The target is the polyketide cyclase/dehydrase/lipid transport protein from Pseudonocardiaceae.

Target sequence: MPKVNATATVPASPAHTWAVASDLTRFDEWMTLHDGWRGELPTEIGRGTSLTSVVKVMGLRNRVSWLVESYTPPSALTIKGRGVGGVTVALTLSIRSAGGGAAVTIDAEVTGRPLFGPVGMAVGRAVRADVRRSVAALADLVR

Starting binder: DNFYQQIAKIAYKIAKKMLSGKLDEDDEDDGDDDADDDDGGVSEAVVRRTAAMFAKALRMFFNQ

Co-folded model of the target and the binder:
């Protein structure tokens, strides 16, 4: 599976953008792949934090167990997840100064045995579309 | 069961795109493309058999 990314510029400061984007309770407002957290959310996030969510792609759901691999406020968060069926996901949220505001990038990589071939191509395209929509929605939300 | 219907619809779309040579197109629009692509006479029976294979793969990844 190729890596997928999207970037948007936002008129908000990097710090404000980070505060919104890293707030797990607000993921359902902008992260189109997100279909809810399962279990109790931690009060603070850091390297080694465990999270469980449901991811929705093409209207289909997969429960994903996430581990925060790196956490560098106010600029970067990397989480890695294991889903049902041997699916693995790596997501990186990056925020940097750009012009008078911020640039937000989401990188995603999804792998798994059933994802080779035409099914994998379709899933990858759907994930790319969701990532593009999500960064656009975040840009609207922080405005 | 909305899950199995969803799987079948997605599997059919993938199979039809693959067999008509359009799978690598960046087409994010699932409902706005009113131009039904000419599938070049691809057999519906072949599409359905191919879709059954893809449905099995999709069911390995997803649950309700």

Every structure and outcome described here is a computed prediction, and none has been measured.

The first variant makes the change E28->D in the binder's long acidic loop, and predicted affinity stays about the same. E28 only grazes target R132, and the aspartate, with the same charge on a shorter side chain, makes no consistent contact with the target. There seems to be little here to lose. The starting binder remains the template, the best design so far and the one on which each change is made.

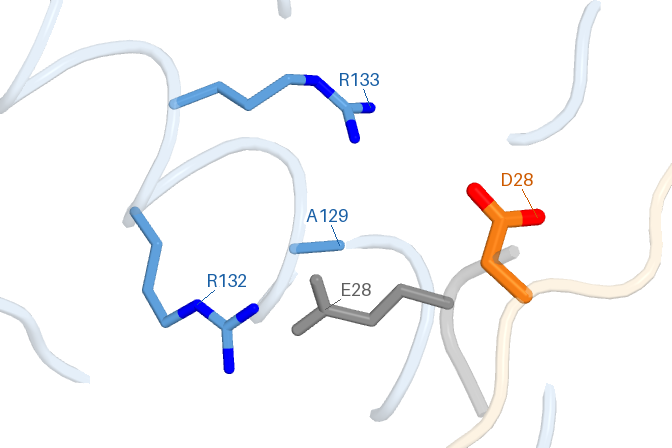
E28->D, with the old side chain in gray, the new one in orange, and target residues A129, R132 and R133 in blue. Only one of the repeated predictions is pictured each time, with dashes for its possible hydrogen bonds; the text follows the consensus of the predictions, so the two can differ.

With A57->Q, in the binder's second helix, predicted affinity increases. The alanine hardly reaches target P114 and V119. Glutamine spans the gap, hydrogen bonding to the backbone of target P114 and F116 while lying against F116 and V119. A loop often leaves backbone groups free to pair with an amide, and satisfying them probably accounts for the gain. Q57 is carried forward in the template.

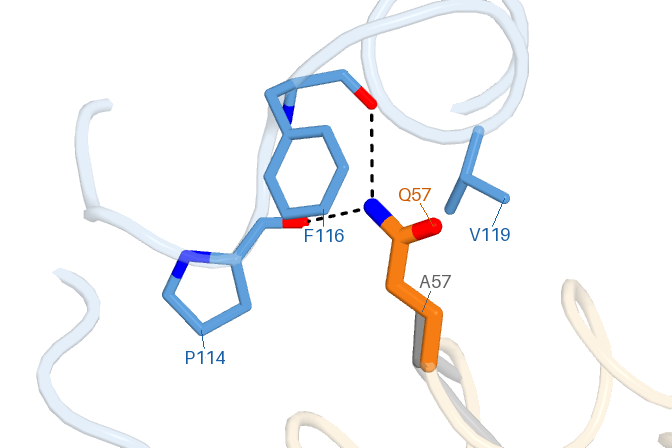
A57->Q, shown with target P114, F116 and V119.

Back in the long loop, E25->F leaves the modelled interface about as good as before. The glutamate is only marginally in contact with target R125, whereas the phenylalanine rests on M121. Binder F61 and F62 also pick up target V123 and V57, respectively, but binder L23 lets go of M121. The ring may simply take over a surface that was already covered, and the change is not kept.

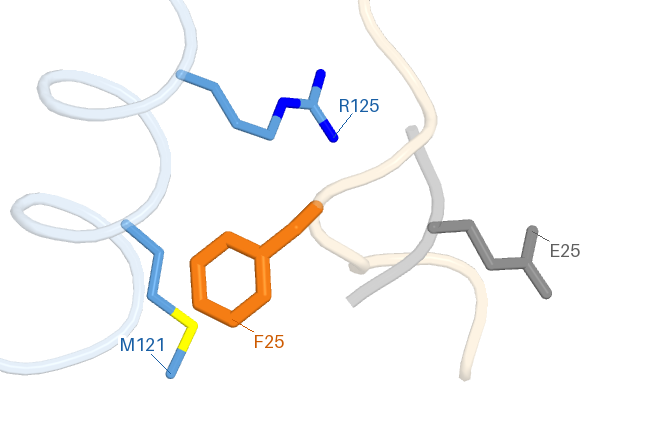
E25->F near target M121 and R125, with the old binder superposed on the new pose.

L23->V, in the same loop, has no appreciable effect on predicted affinity. The leucine lies against target P118 and M121, and the shorter valine holds on to neither, while binder F62 gains a contact with target V57. Either that compensates, or the leucine's packing is worth less than it looks. The template keeps L23.

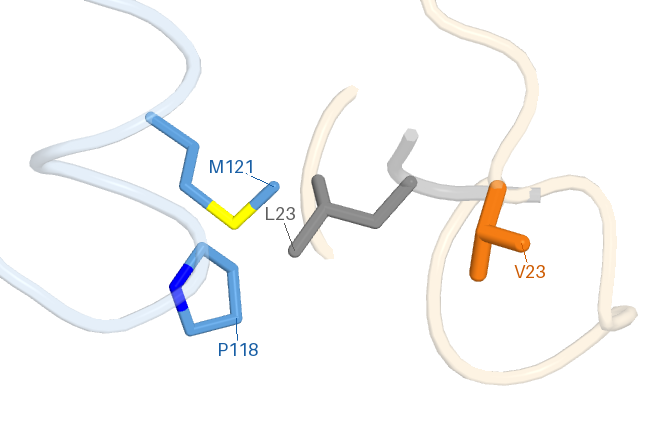
L23->V, shown with target P118 and M121.

Near the start of the binder's first helix, F3->Y makes the modelled interface deteriorate. Both rings sit on target L60, and the tyrosine adds a hydrogen bond to the backbone of target R61. Further off, binder Q57 shifts its packing from target F116 to P114. These contacts do not clearly explain the loss, although stripping water from the hydroxyl may cost more than its hydrogen bond repays. F3 stays.

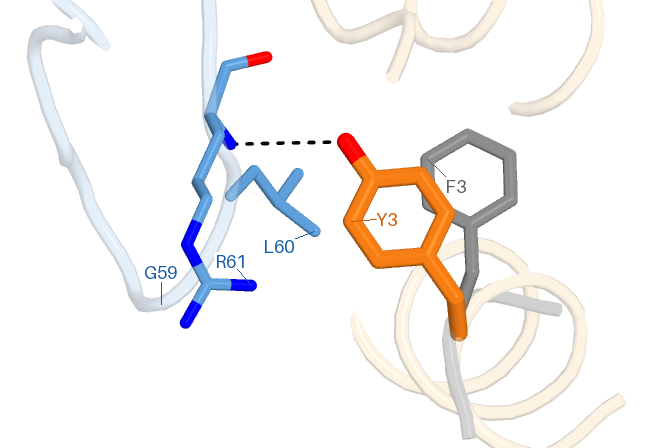
F3->Y beside target G59, L60 and R61.

The loop change D24->T gives about the same predicted affinity as the template. The aspartate has a backbone hydrogen bond with target R125, while the threonine only brushes M121 and R125. Binder E25 meanwhile settles on target M121, and binder F62 on target V57. The small gains and losses may cancel, and the template is unchanged.

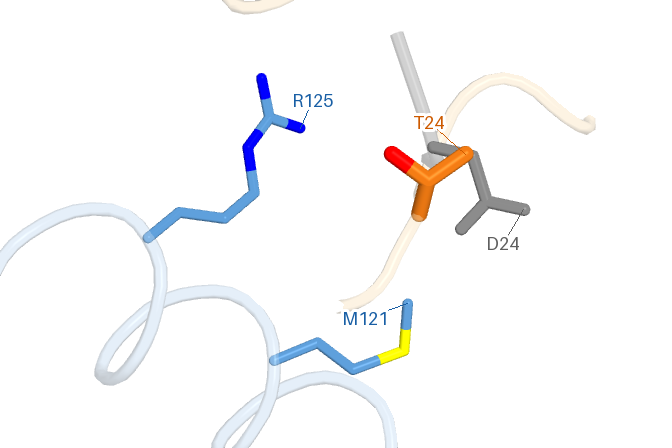
D24->T, shown with target M121 and R125.

Next comes F54->V in the second helix, and predicted affinity decreases sharply. The phenylalanine covers target P118 and V119, which valine can scarcely reach. The damage extends a helical turn along the binder, where Q57 loses its hydrogen bonds to the backbone of target P114 and F116, along with its packing on F116. New contacts from binder F61 to target V119, and from binder F62 to target V57 and M58, do not make up for it. The large ring probably both buries a hydrophobic patch and holds the helix where Q57 can bond, so the template retains F54.

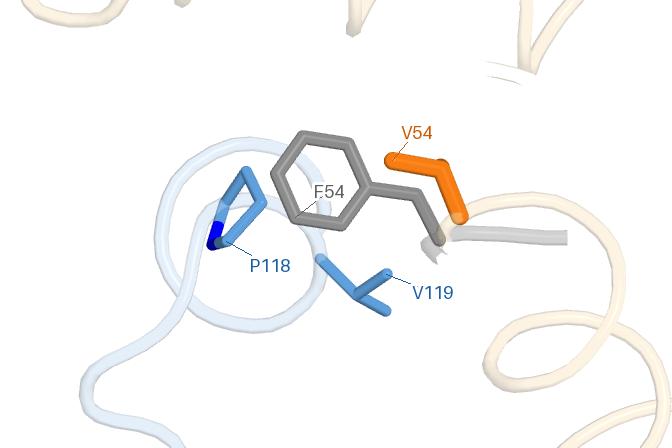
F54->V opposite target P118 and V119.

In the binder's C-terminal tail, N63->D leaves predicted affinity essentially level. Asparagine and aspartate make the same main-chain hydrogen bond to the main chain of target R61, an interaction that does not involve the side chain. The added negative charge forms no salt bridge, despite the arginines on this target strand. The variant is set aside.

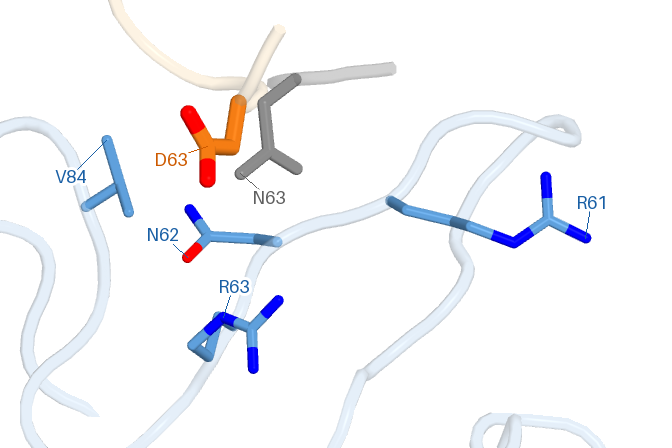
N63->D, shown with target R61, N62, R63 and V84.

With Q6->K in the first helix, the modelled interface improves. Like the glutamine, the lysine lies along target L60, but it also hydrogen bonds to the backbone of target G59, and binder F62 gains contact with target V57. The lysine's charge comes close to target R61, which should be unfavorable. Presumably the bond that its long, flexible side chain makes to the target loop outweighs the repulsion. K6 joins Q57 in the template.

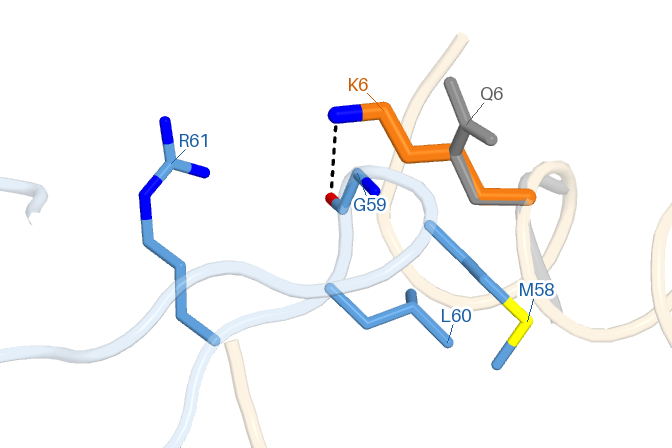
Q6->K alongside target M58, G59, L60 and R61.

Q57->F, in the second helix, brings a large decrease in predicted affinity. The phenylalanine still touches target V119, but it gives up the packing on F116 and has no polar group for the backbone of P114 and F116. Since alanine and phenylalanine both do worse than glutamine, this position appears to need hydrogen bonding at the right distance, and hydrophobic bulk is no substitute. Q57 stays.

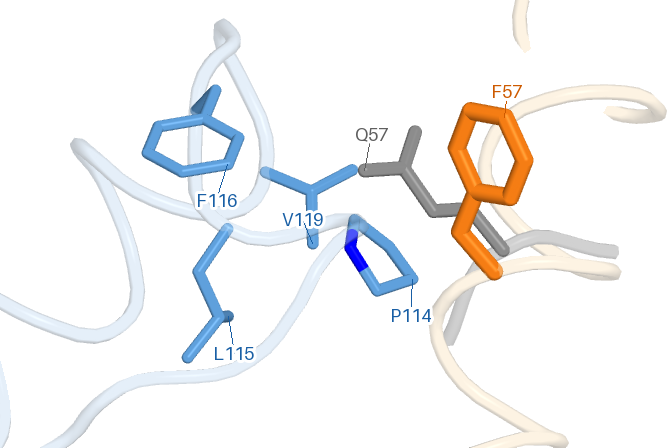
Q57->F, shown with target P114, L115, F116 and V119.

D24->N removes a charge from the long loop, and the modelled interface neither improves nor deteriorates. In the current template the aspartate only skims target R125, and the asparagine is just as loosely associated with M121 and R125. The negative charge seems to contribute little, even with an arginine nearby. The change is not carried forward.

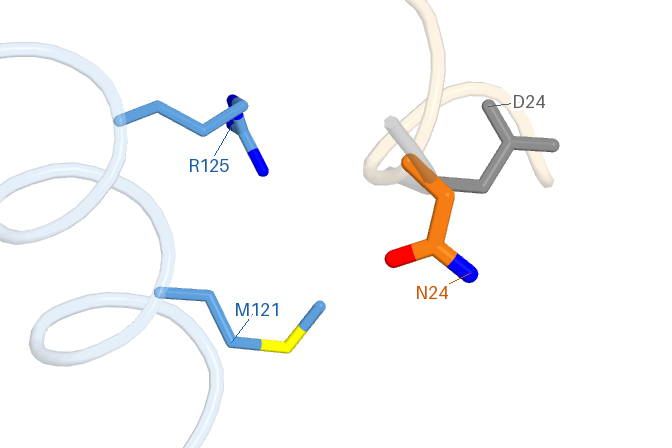
D24->N near target M121 and R125.

At the same position, D24->W also leaves predicted affinity about where it was. In place of the aspartate's glancing contact with target R125, the indole lies on target M121. Covering a methionine is normally favorable, but in a loop that is probably mobile and exposed, ordering so large a side chain may use up the benefit. The template keeps D24.

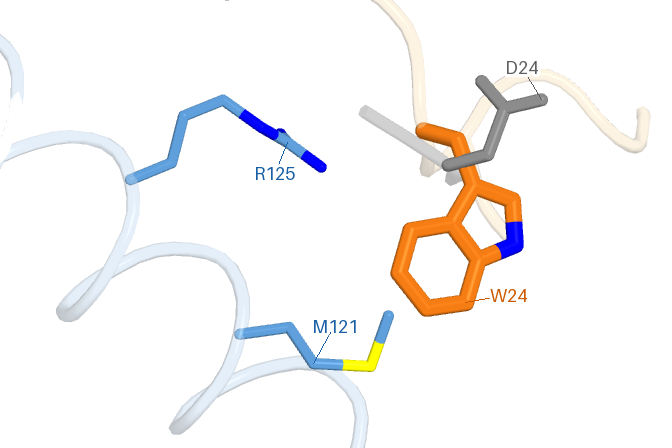
D24->W, shown with target M121 and R125.

In the second helix, F54->Y holds predicted affinity steady. Tyrosine covers target P118 and V119 just as phenylalanine does, and the hydrogen bonds of binder Q57 survive. Set beside the valine variant, this suggests that the size and shape of the ring are what matter, with the hydroxyl tolerated but unrewarded. F54 remains in the template.

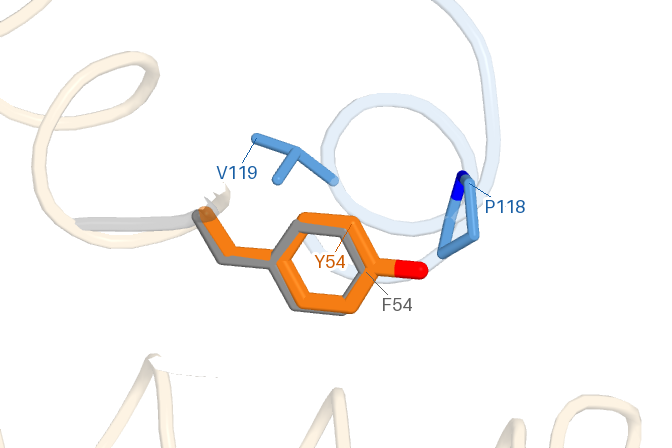
F54->Y opposite target P118 and V119.

The loop variant D24->L makes no real difference to the modelled interface. Where the aspartate merely grazes target R125, the leucine rests against M121 and has a backbone hydrogen bond with R125. Aspartate, threonine, asparagine, tryptophan and leucine all perform about alike here, so the contacts available from this position are probably worth little. The template is again unchanged.

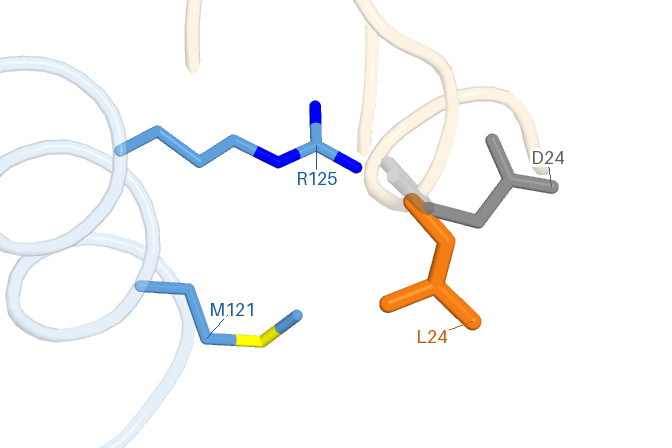
D24->L beside target M121 and R125.

At the end of the second helix, F61->I increases predicted affinity. Isoleucine keeps the backbone hydrogen bond with target N62 and the packing on P114 and L115, but loses the phenylalanine's contact with V87. Its neighbor, binder F62, now reaches target V123. The smaller, branched side chain may fit this spot more easily and let F62 seat itself better, although the contacts alone do not settle the reason. I61 is carried forward with K6 and Q57.

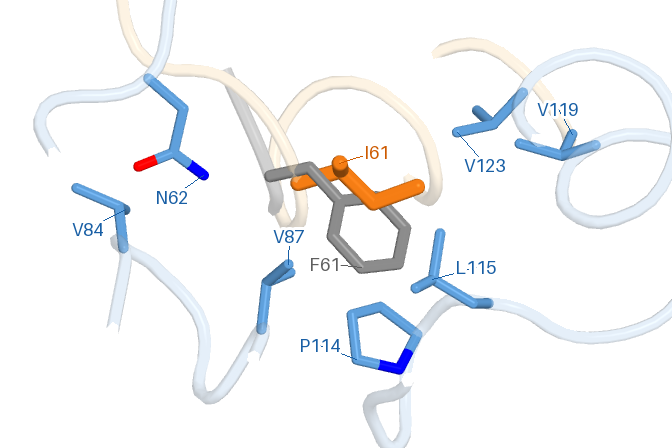
F61->I among target N62, V84, V87, P114, L115, V119 and V123.

With I10->F in the first helix, predicted affinity is about unchanged. The isoleucine sits on target M58 and L60, while the phenylalanine keeps M58 and trades L60 for A122 and V123. Binder K6 gains packing on target G59 and binder D26 forms a salt bridge with target R128, but binder F62 loses target M58. This looks like a redistribution of contacts with no net benefit, and I10 stays.

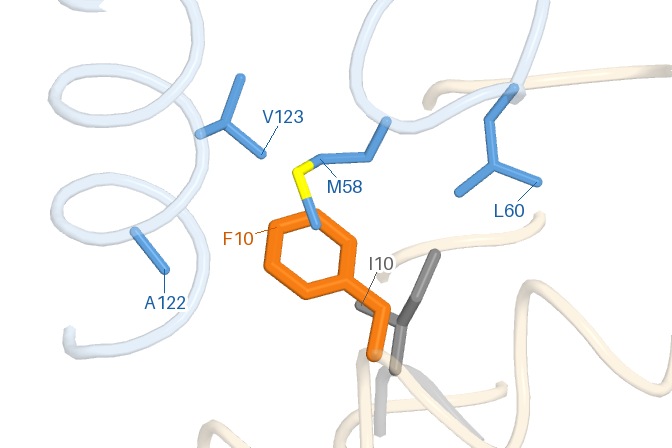
I10->F, shown with target M58, L60, A122 and V123.

N63->S, in the tail, leaves the modelled interface on a par with the template. Serine preserves the main-chain hydrogen bond to target R61 but lacks the asparagine's contact with V84. Binder Q64 also loses both its main-chain bond and its packing with R61. The very tip of the binder therefore seems to add little, and the change is not kept.

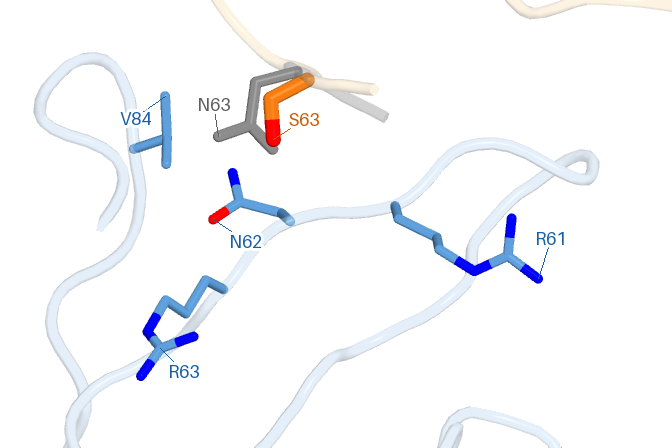
N63->S near target R61, N62, R63 and V84.

The best design overall carries Q6->K/A57->Q/F61->I. Its predicted affinity is far higher than that of the starting binder, and its interface is modelled with confidence.

Final binder: DNFYQKIAKIAYKIAKKMLSGKLDEDDEDDGDDDADDDDGGVSEAVVRRTAAMFAKQLRMIFNQ

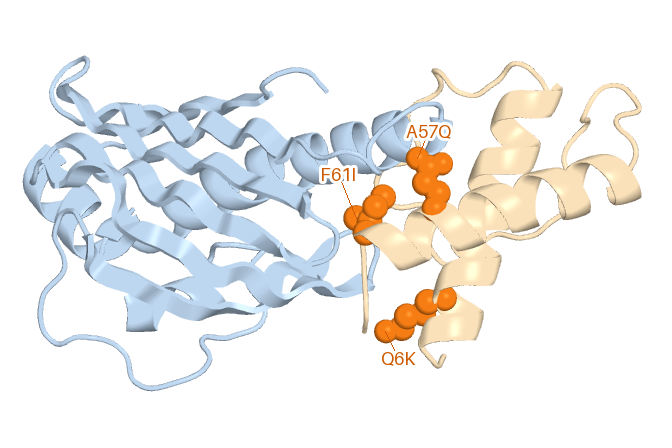
The whole final complex, with the target in pale blue, the binder in pale orange, and the side chains that differ from the start as orange spheres.

The predictions favor a binder that covers the target's hydrophobic surfaces around M58 and L60 and from P114 to V123, with long polar side chains reaching the backbone of the target's loops. On the binder's second helix, that means an aromatic ring at 54, phenylalanine or tyrosine, over target P118 and V119, and a glutamine at 57 to bond with the backbone of target P114 and F116. At binder position 61, isoleucine is preferred to phenylalanine against target P114 and L115, with binder F62 spreading across the hydrophobic surface next to it.

On the binder's first helix, the models favor phenylalanine at 3 against target L60, and lysine at 6 to reach the backbone of target G59. Binder I7, I10, I14 and M18, with L58 and M60 on the second helix, complete the nonpolar face. Of these only position 10 is varied, and it accepts phenylalanine about as well as isoleucine. Binder position 63 pairs with target R61 through the main chain and tolerates asparagine, aspartate or serine.

The changes to avoid, on these predictions, are above all shrinking 54 to valine and replacing the amide at 57 with a nonpolar side chain, followed by adding a hydroxyl to the ring at 3. The substitutions tried at binder loop positions 23, 24, 25 and 28 leave predicted affinity about the same, even when they add a contact with target M121.